Scientist: The surface this nanobody covers is a helix, with a neighbouring strand and loop, on a bacterial transposase IS110-like N-terminal domain-containing protein.

The target is: MNYTQNEKIEQVTDSTMVVGVDIGSQIHYARAFDNRGRELTKRIFSFHNDLEGFNSFNLWAETLKTENKKTAVLIGCEPTGHYWFAFVKYVNDHQKRLVMVNPFSVKKIKELDDNSPKKTDSKDPKTIAKLVVDGRYSIPYMPEGIYAEIRDLVYSREPIWII

The starting nanobody, numbered sequentially along its chain, is: QVQLQESGGGLVQAGGSLRLSCAASGSTDGIYIMGWYRQAPGKEREFVAAITDGRKPGYADSVKGRFTISRDNAKNTVYLQMNSLKPEDTAVYYCAVLREGPRYTSYWGQGTQVTVSS

Folding the sequences together gives this model.
């Protein structure tokens, strides 16, 4: 048998903060949970798909991790188009773990949890985090050439470039 | 809108200490997180430390035990006490604030230079 769902569940310990991230073209949305799926935040966090937004996400995540006495962050996202590549690179460069959930599973879980299967942004990060807590994730692969394109998009928004 | 003013940077010999300050002004209601990032020449900006309005700090591994973050909620000011400074701590240090509203909104200072000579 391959690595089991139980083995993936065991990666989410009582010291793990699970963060579900809904990827957008310009703005991403995040919510944080403990290993039992209890939400640790009162409001959805939003951040731009650029370096300033990623630094703000890191500030938010590191602070919540420490505030809730966690030692690790496990980020889950749904791979949607190419917009998540810059975020994945940033997360890896900052020693956080990122895993991906199947878009089909996200759609199915949203339909089961919402009697009115209307799309809302406030539900996608929670659904993603639930899948991660349940061990329903995989390790992302990112083609090497795409990093150069992502770097150009991200760094063009860095404030110091205004020289 | 939140305006941030950093101070306290400078030149110090290795092993020395500096204290950075960052005062927030403007629309300061709902400031949840205050913190510090740094950027060395040719490198990306990296997290250093942050602290919540409940005064619970978080630190990057590279600074734990040497740096202490604190905040004064009445003055909307965050401090970074940097002890046992090393040449690799040389960077521009940026104040960062996360304000709570309908969404979290982040604000960044212009930075203050810290140079640690060997």
């Amino acid at each position: 048998m391959n690595y089991t769902q139980n083995e993936k569940i065991e990666q989410v310990t009582d010291s793990t903060m699970v963060v579900g991230v809904d990827i957008g073209s310009q703005i991403h949305y995040a919510r944080a949970f403990d290993n039992r799926g209890r939400e640790l935040t009162k409001r959805i966090f939003s951040f731009h798909n650029d370096l300033e937004g990623f630094n703000s996400f890191n500030l938010w995540a590191e602070t919540l991790k420490t505030e809730n006495k966690k030692t690790a962050v496990l980020i889950g996202c749904e791979p949607t188009g190419h917009y998540w590549f810059a975020f994945v690179k940033y997360v890896n460069d900052h020693q956080k773990r990122l895993v991906m959930v199947n878009p089909f599973s996200v759609k199915k879980i949203k339909e089961l949890d919402d009697n009115s299967p209307k799309k809302t942004d406030s539900k996608d990060p929670k659904t993603i985090a639930k899948l991660v807590v349940d061990g329903r994730y995989s390790i992302p692969y990112m083609p090497e050439g795409i990093y150069a394109e992502i770097r150009d998009l991200v760094y063009s928004r860095e404030p110091i470039w205004i020289i | 809108q939140v305006q941030l003013q950093e101070s306290g940077g400078g030149l110090v010999q290795a092993g020395g200490s500096l204290r950075l300050s960052c005062a927030a002004s403007g629309s300061t209601d709902g400031i949840y997180i205050m913190g510090w990032y740094r950027q060395a020449p040719g490198k990306e900006r990296e997290f250093v430390a942050a602290i919540t309005d409940g005064r619970k700090p978080g630190y990057a591994d590279s600074v734990k035990g040497r740096f202490t973050i604190s905040r004064d909620n009445a003055k909307n000011t965050v401090y970074l006490q940097m002890n046992s400074l090393k040449p690799e701590d040389t960077a521009v240090y940026y104040c960062a604030v996360l304000r709570e509203g309908p969404r979290y909104t982040s604000y960044w200072g212009q930075g203050t230079q810290v140079t640690v000579s060997s």

Colleague: Every structure, gain and loss we discuss is computed rather than measured.

Scientist: In the binder's CDR3, L98 touches target F45 and W60, and Y104 touches target R43 and F45. Does the L98G, Y104K mutant bind more tightly than the parent sequence?

Colleague: No, predicted binding is weaker, with no reliable pose. Both swaps probably strip hydrophobic cover from target F45.

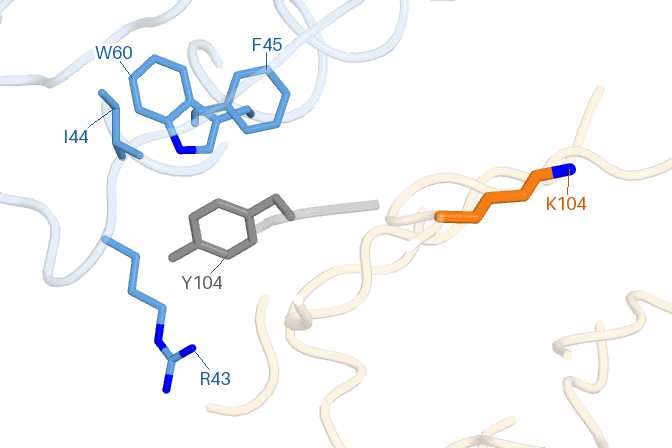
Binder Y104K near target R43, F45 and W60, with the old side chain gray, the new orange and target residues blue. In every panel, a dashed line is a polar contact in that particular model; some don't hold up in repeat predictions, and the text doesn't count them.

Scientist: Binder G35 has no steady contact, while T52 meets target E67. Is the G35S, T52G mutant a poorer binder?

Colleague: Yes, it is predicted to be poorer, and its placement is uncertain. Losing the threonine contact may contribute.

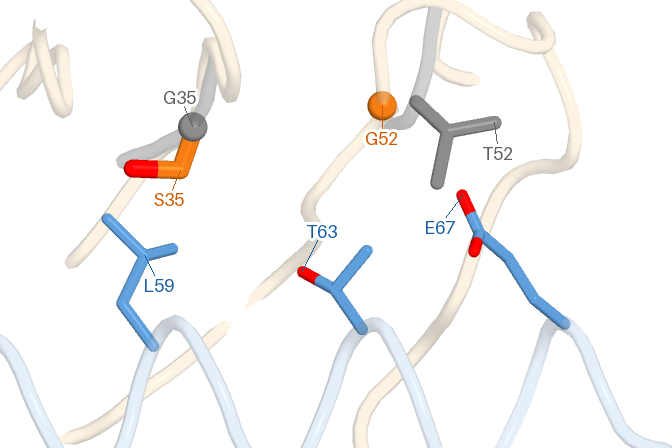
Binder G35S and T52G near target L59, T63 and E67.

Scientist: Binder R103 hydrogen-bonds to target Y29, and Y104 lies against target R43 and F45. Is R103Y with Y104F likely to strengthen binding?

Colleague: Yes, likely, and this becomes the parent sequence. Y103 grazes target S46 and H48, F104 keeps target F45, and T52 eases off target E67. These contacts don't readily explain the gain.

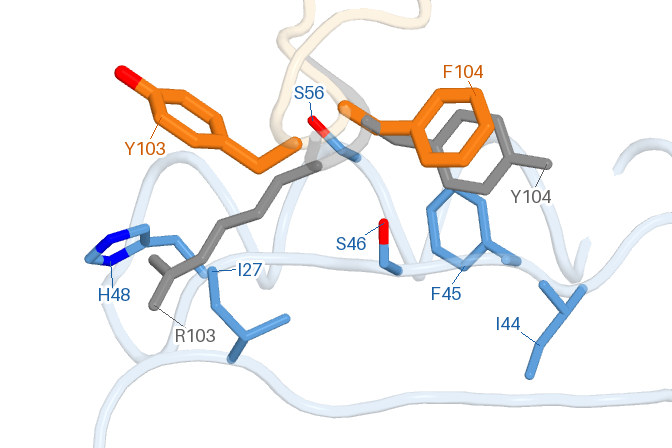
Binder R103Y and Y104F near target F45, S46 and H48.

Scientist: In CDR1, I33 starts out against target L59 and T63, and CDR3's L98 against target F45 and W60. Is I33P with L98M tolerated without loss of affinity?

Colleague: No, computed affinity falls sharply, leaving no dependable pose. Proline may distort CDR1, though methionine could also fit badly.

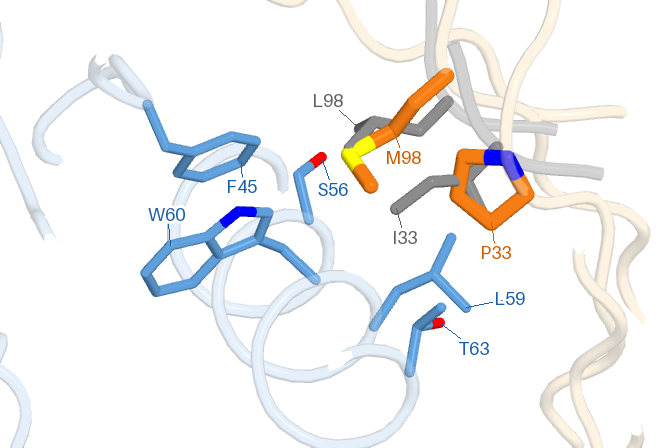
Binder I33P and L98M near target F45, L59, W60 and T63.

Scientist: Binder E100 brushes target R43, and F104 rests on target F45. Is binding worse after E100A and F104Y?

Colleague: Yes, far worse in the prediction, with no clear placement. Removing a negative charge near the target's arginine may be costly.

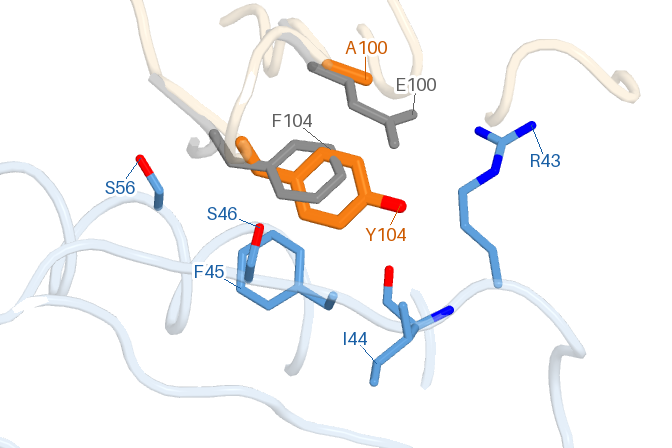
Binder E100A and F104Y near target R43 and F45.

Scientist: In CDR2, K56 lies against target E67, while CDR3's T105 skims target S56. Does the K56I, T105Q mutant bind less or more avidly?

Colleague: Much less avidly, as modelled, and the pose is unresolved. Isoleucine plausibly suits the target's glutamate less than a positive lysine does.

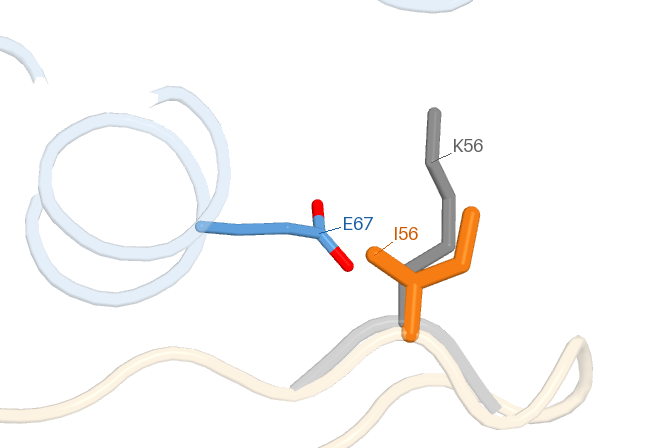
Binder K56I near target E67.

Scientist: In CDR2, T52 only grazes target T63 and E67, and P57 has no steady partner. Does the T52F, P57A mutant bind more tightly?

Colleague: Yes, predicted binding is far tighter, and both swaps enter the parent sequence. F52 lies across target T63, L64 and E67, while A57 just reaches that glutamate. Binder F47 gains target T63, and Y103 settles against target I27 and S46. The large ring probably covers helix surface that threonine cannot reach.

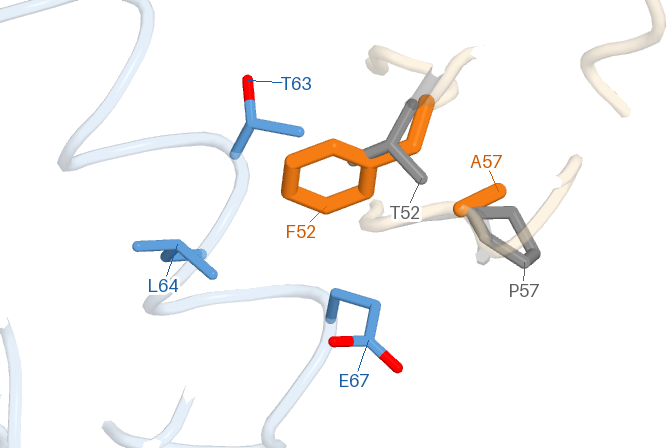
Binder T52F and P57A near target T63, L64 and E67.

Scientist: With F52 on those three helix residues, binder T105 now touches target E52. Is the F52T, T105S mutant a poorer binder?

Colleague: Yes, far poorer by computation. The pose shifts, T52 scarcely reaches the helix, and S105 holds no contact. Binder Y32, I33 and F47 also lose packing, suggesting that the ring helps seat the wider interface.

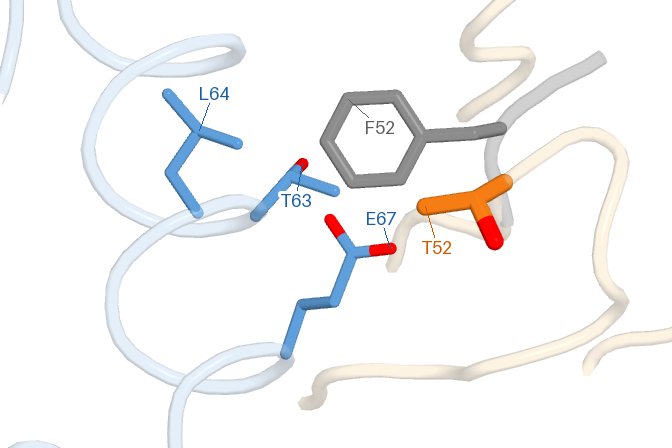
Binder F52T near target T63, L64 and E67.

Scientist: Binder G58 skims target T63, T66 and E67. F104 touches target F45 and shares a backbone hydrogen bond with target S46. Is G58I with F104P likely to strengthen binding?

Colleague: No, it probably weakens it greatly, and no trustworthy pose emerges. Proline lacks both an aromatic ring and a backbone NH, so it may spoil pairing with the strand. Isoleucine may crowd the helix.

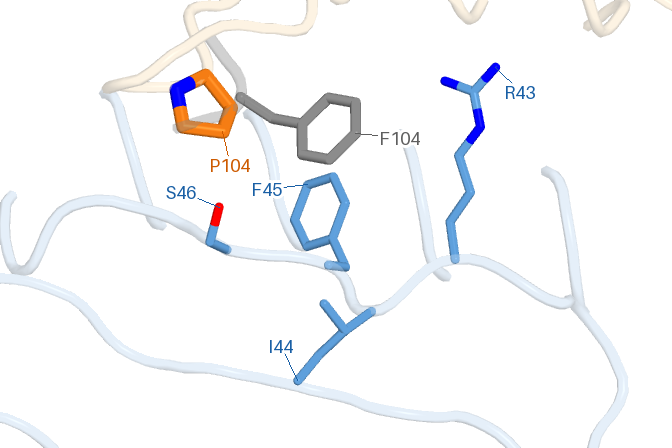
Binder F104P near target F45 and S46.

Scientist: In CDR2, G54 has no steady contact, while CDR3's F104 holds target F45 and S46. Is G54D with F104Y tolerated without loss of affinity?

Colleague: Yes, and predicted affinity even improves, making this the parent sequence. D54 forms a salt bridge with target K42, while Y104 keeps phenylalanine's contacts. The charge pair is the likelier cause. Tyrosine's acceptance here also points toward E100A in the earlier loss, though the background differs.

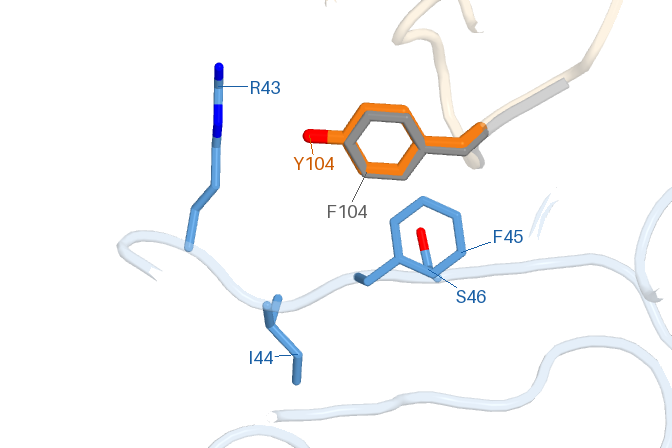
Binder F104Y near target F45 and S46.

Scientist: Binder D54 pairs with target K42, and A57 brushes target E67. Is binding worse after D54G and A57P?

Colleague: Yes, it is expected to be far worse, with no settled pose. The salt bridge is removed, and proline may restrict CDR2. F52 is still present, so that ring alone seems insufficient.

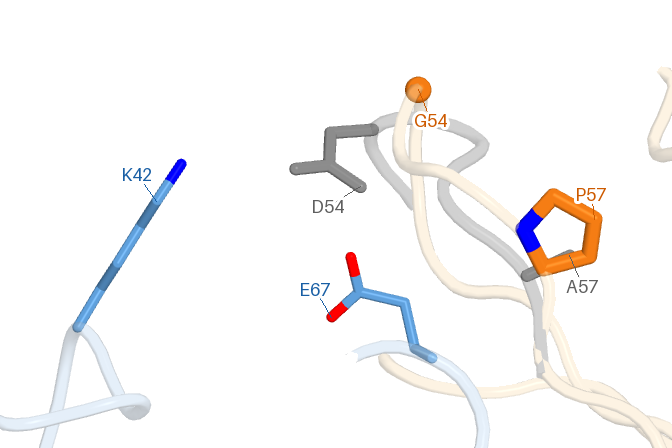
Binder D54G and A57P near target K42 and E67.

Scientist: Binder I33 nestles against target L59, W60 and T63, and Y104 holds target F45 and S46. Does the I33L, Y104L mutant bind less or more avidly?

Colleague: Far less avidly, by prediction, and without a reliable placement. Leucine is hydrophobic too, so shape probably matters at one or both positions.

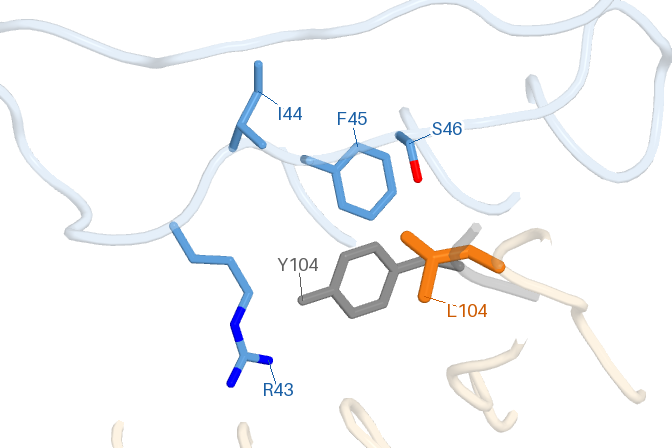
Binder Y104L near target F45 and S46.

Scientist: Binder L98 contacts target F45 and S56, and Y103 contacts target I27, S46 and H48. Does the L98W, Y103D mutant bind more tightly?

Colleague: No, modelled binding is much weaker, and the pose is uncertain. Tryptophan may be too bulky, while aspartate gives up a broad packing surface.

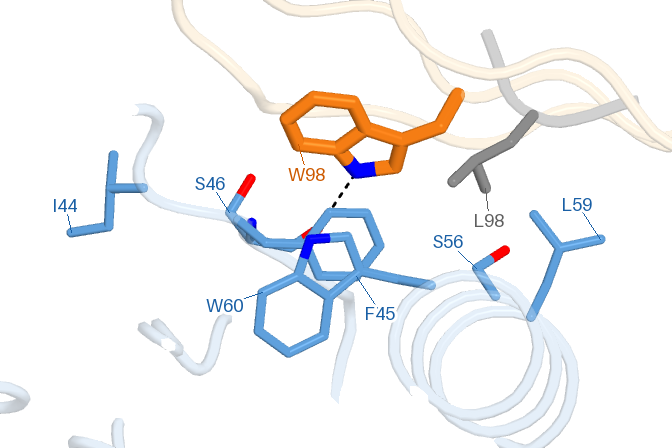
Binder L98W near target F45, S56 and W60.

Scientist: Binder L98 and Y104 both lean on target F45. Is the L98T, Y104V mutant a poorer binder?

Colleague: Yes, it is predicted to be much poorer. In a shifted pose, T98 keeps target F45 but loses S56. V104 touches target S46, without the backbone bond or the F45 contact. These shorter, branched side chains probably underfill the site.

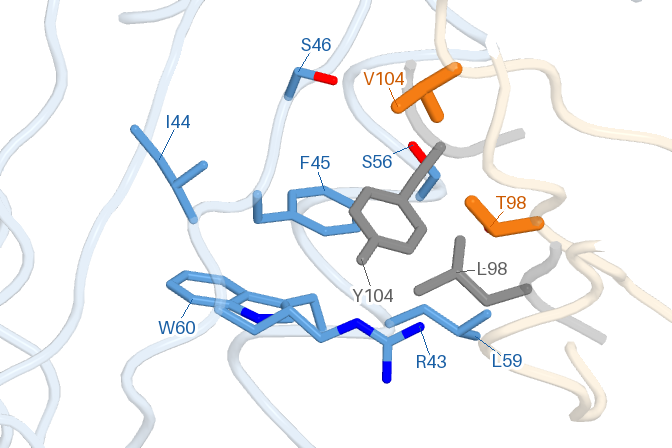
Binder L98T and Y104V near target F45, S46 and S56.

Scientist: Binder F52 covers target T63, L64 and E67, and Y103 covers target I27, S46 and H48. Is binding worse after F52T and Y103R?

Colleague: Yes, computed binding is far worse, with no convincing pose. Aromatic packing is presumably lost on both helix and strands, though neither swap is isolated.

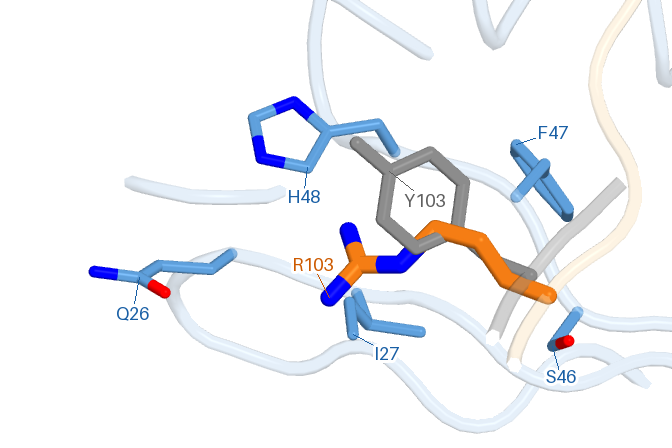
Binder Y103R near target I27, S46 and H48.

Scientist: Which design comes out best?

Colleague: The one carrying T52F, G54D, P57A and R103Y, with position 104 back at tyrosine. It has a confidently modelled interface and is predicted to bind far better than the start.

Its sequence is: QVQLQESGGGLVQAGGSLRLSCAASGSTDGIYIMGWYRQAPGKEREFVAAIFDDRKAGYADSVKGRFTISRDNAKNTVYLQMNSLKPEDTAVYYCAVLREGPYYTSYWGQGTQVTVSS

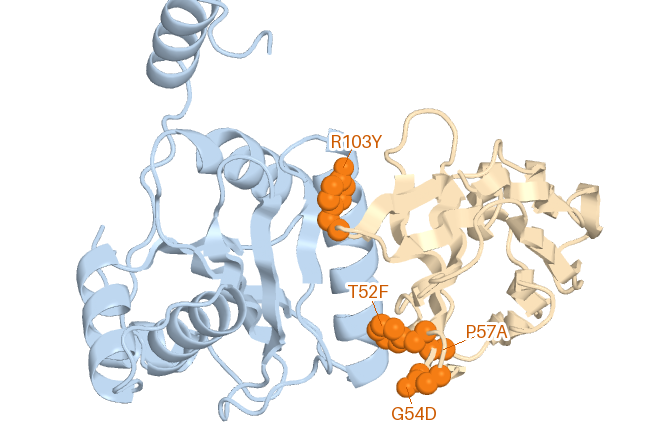
The final complex, with the target pale blue, the binder pale orange and side chains that differ from the start as orange spheres.

Scientist: What does this target want from a binder?

Colleague: The swaps come in pairs, so individual roles are inferred. Along the target's helix, the predictions favor hydrophobic packing from binder I33, F47 and F52, with alanine at 57. Against the strands, they favor a medium-sized leucine at 98, tyrosine at 103, and tyrosine or phenylalanine at 104, its backbone bonded to target S46. For the basic loop they favor acids: binder D54 facing target K42, and binder D53 and E100 facing target R43. They disfavor shrinking the aromatic side chains, removing acids near that loop, adding bulk at 58 or 98, and placing proline in the binding loops.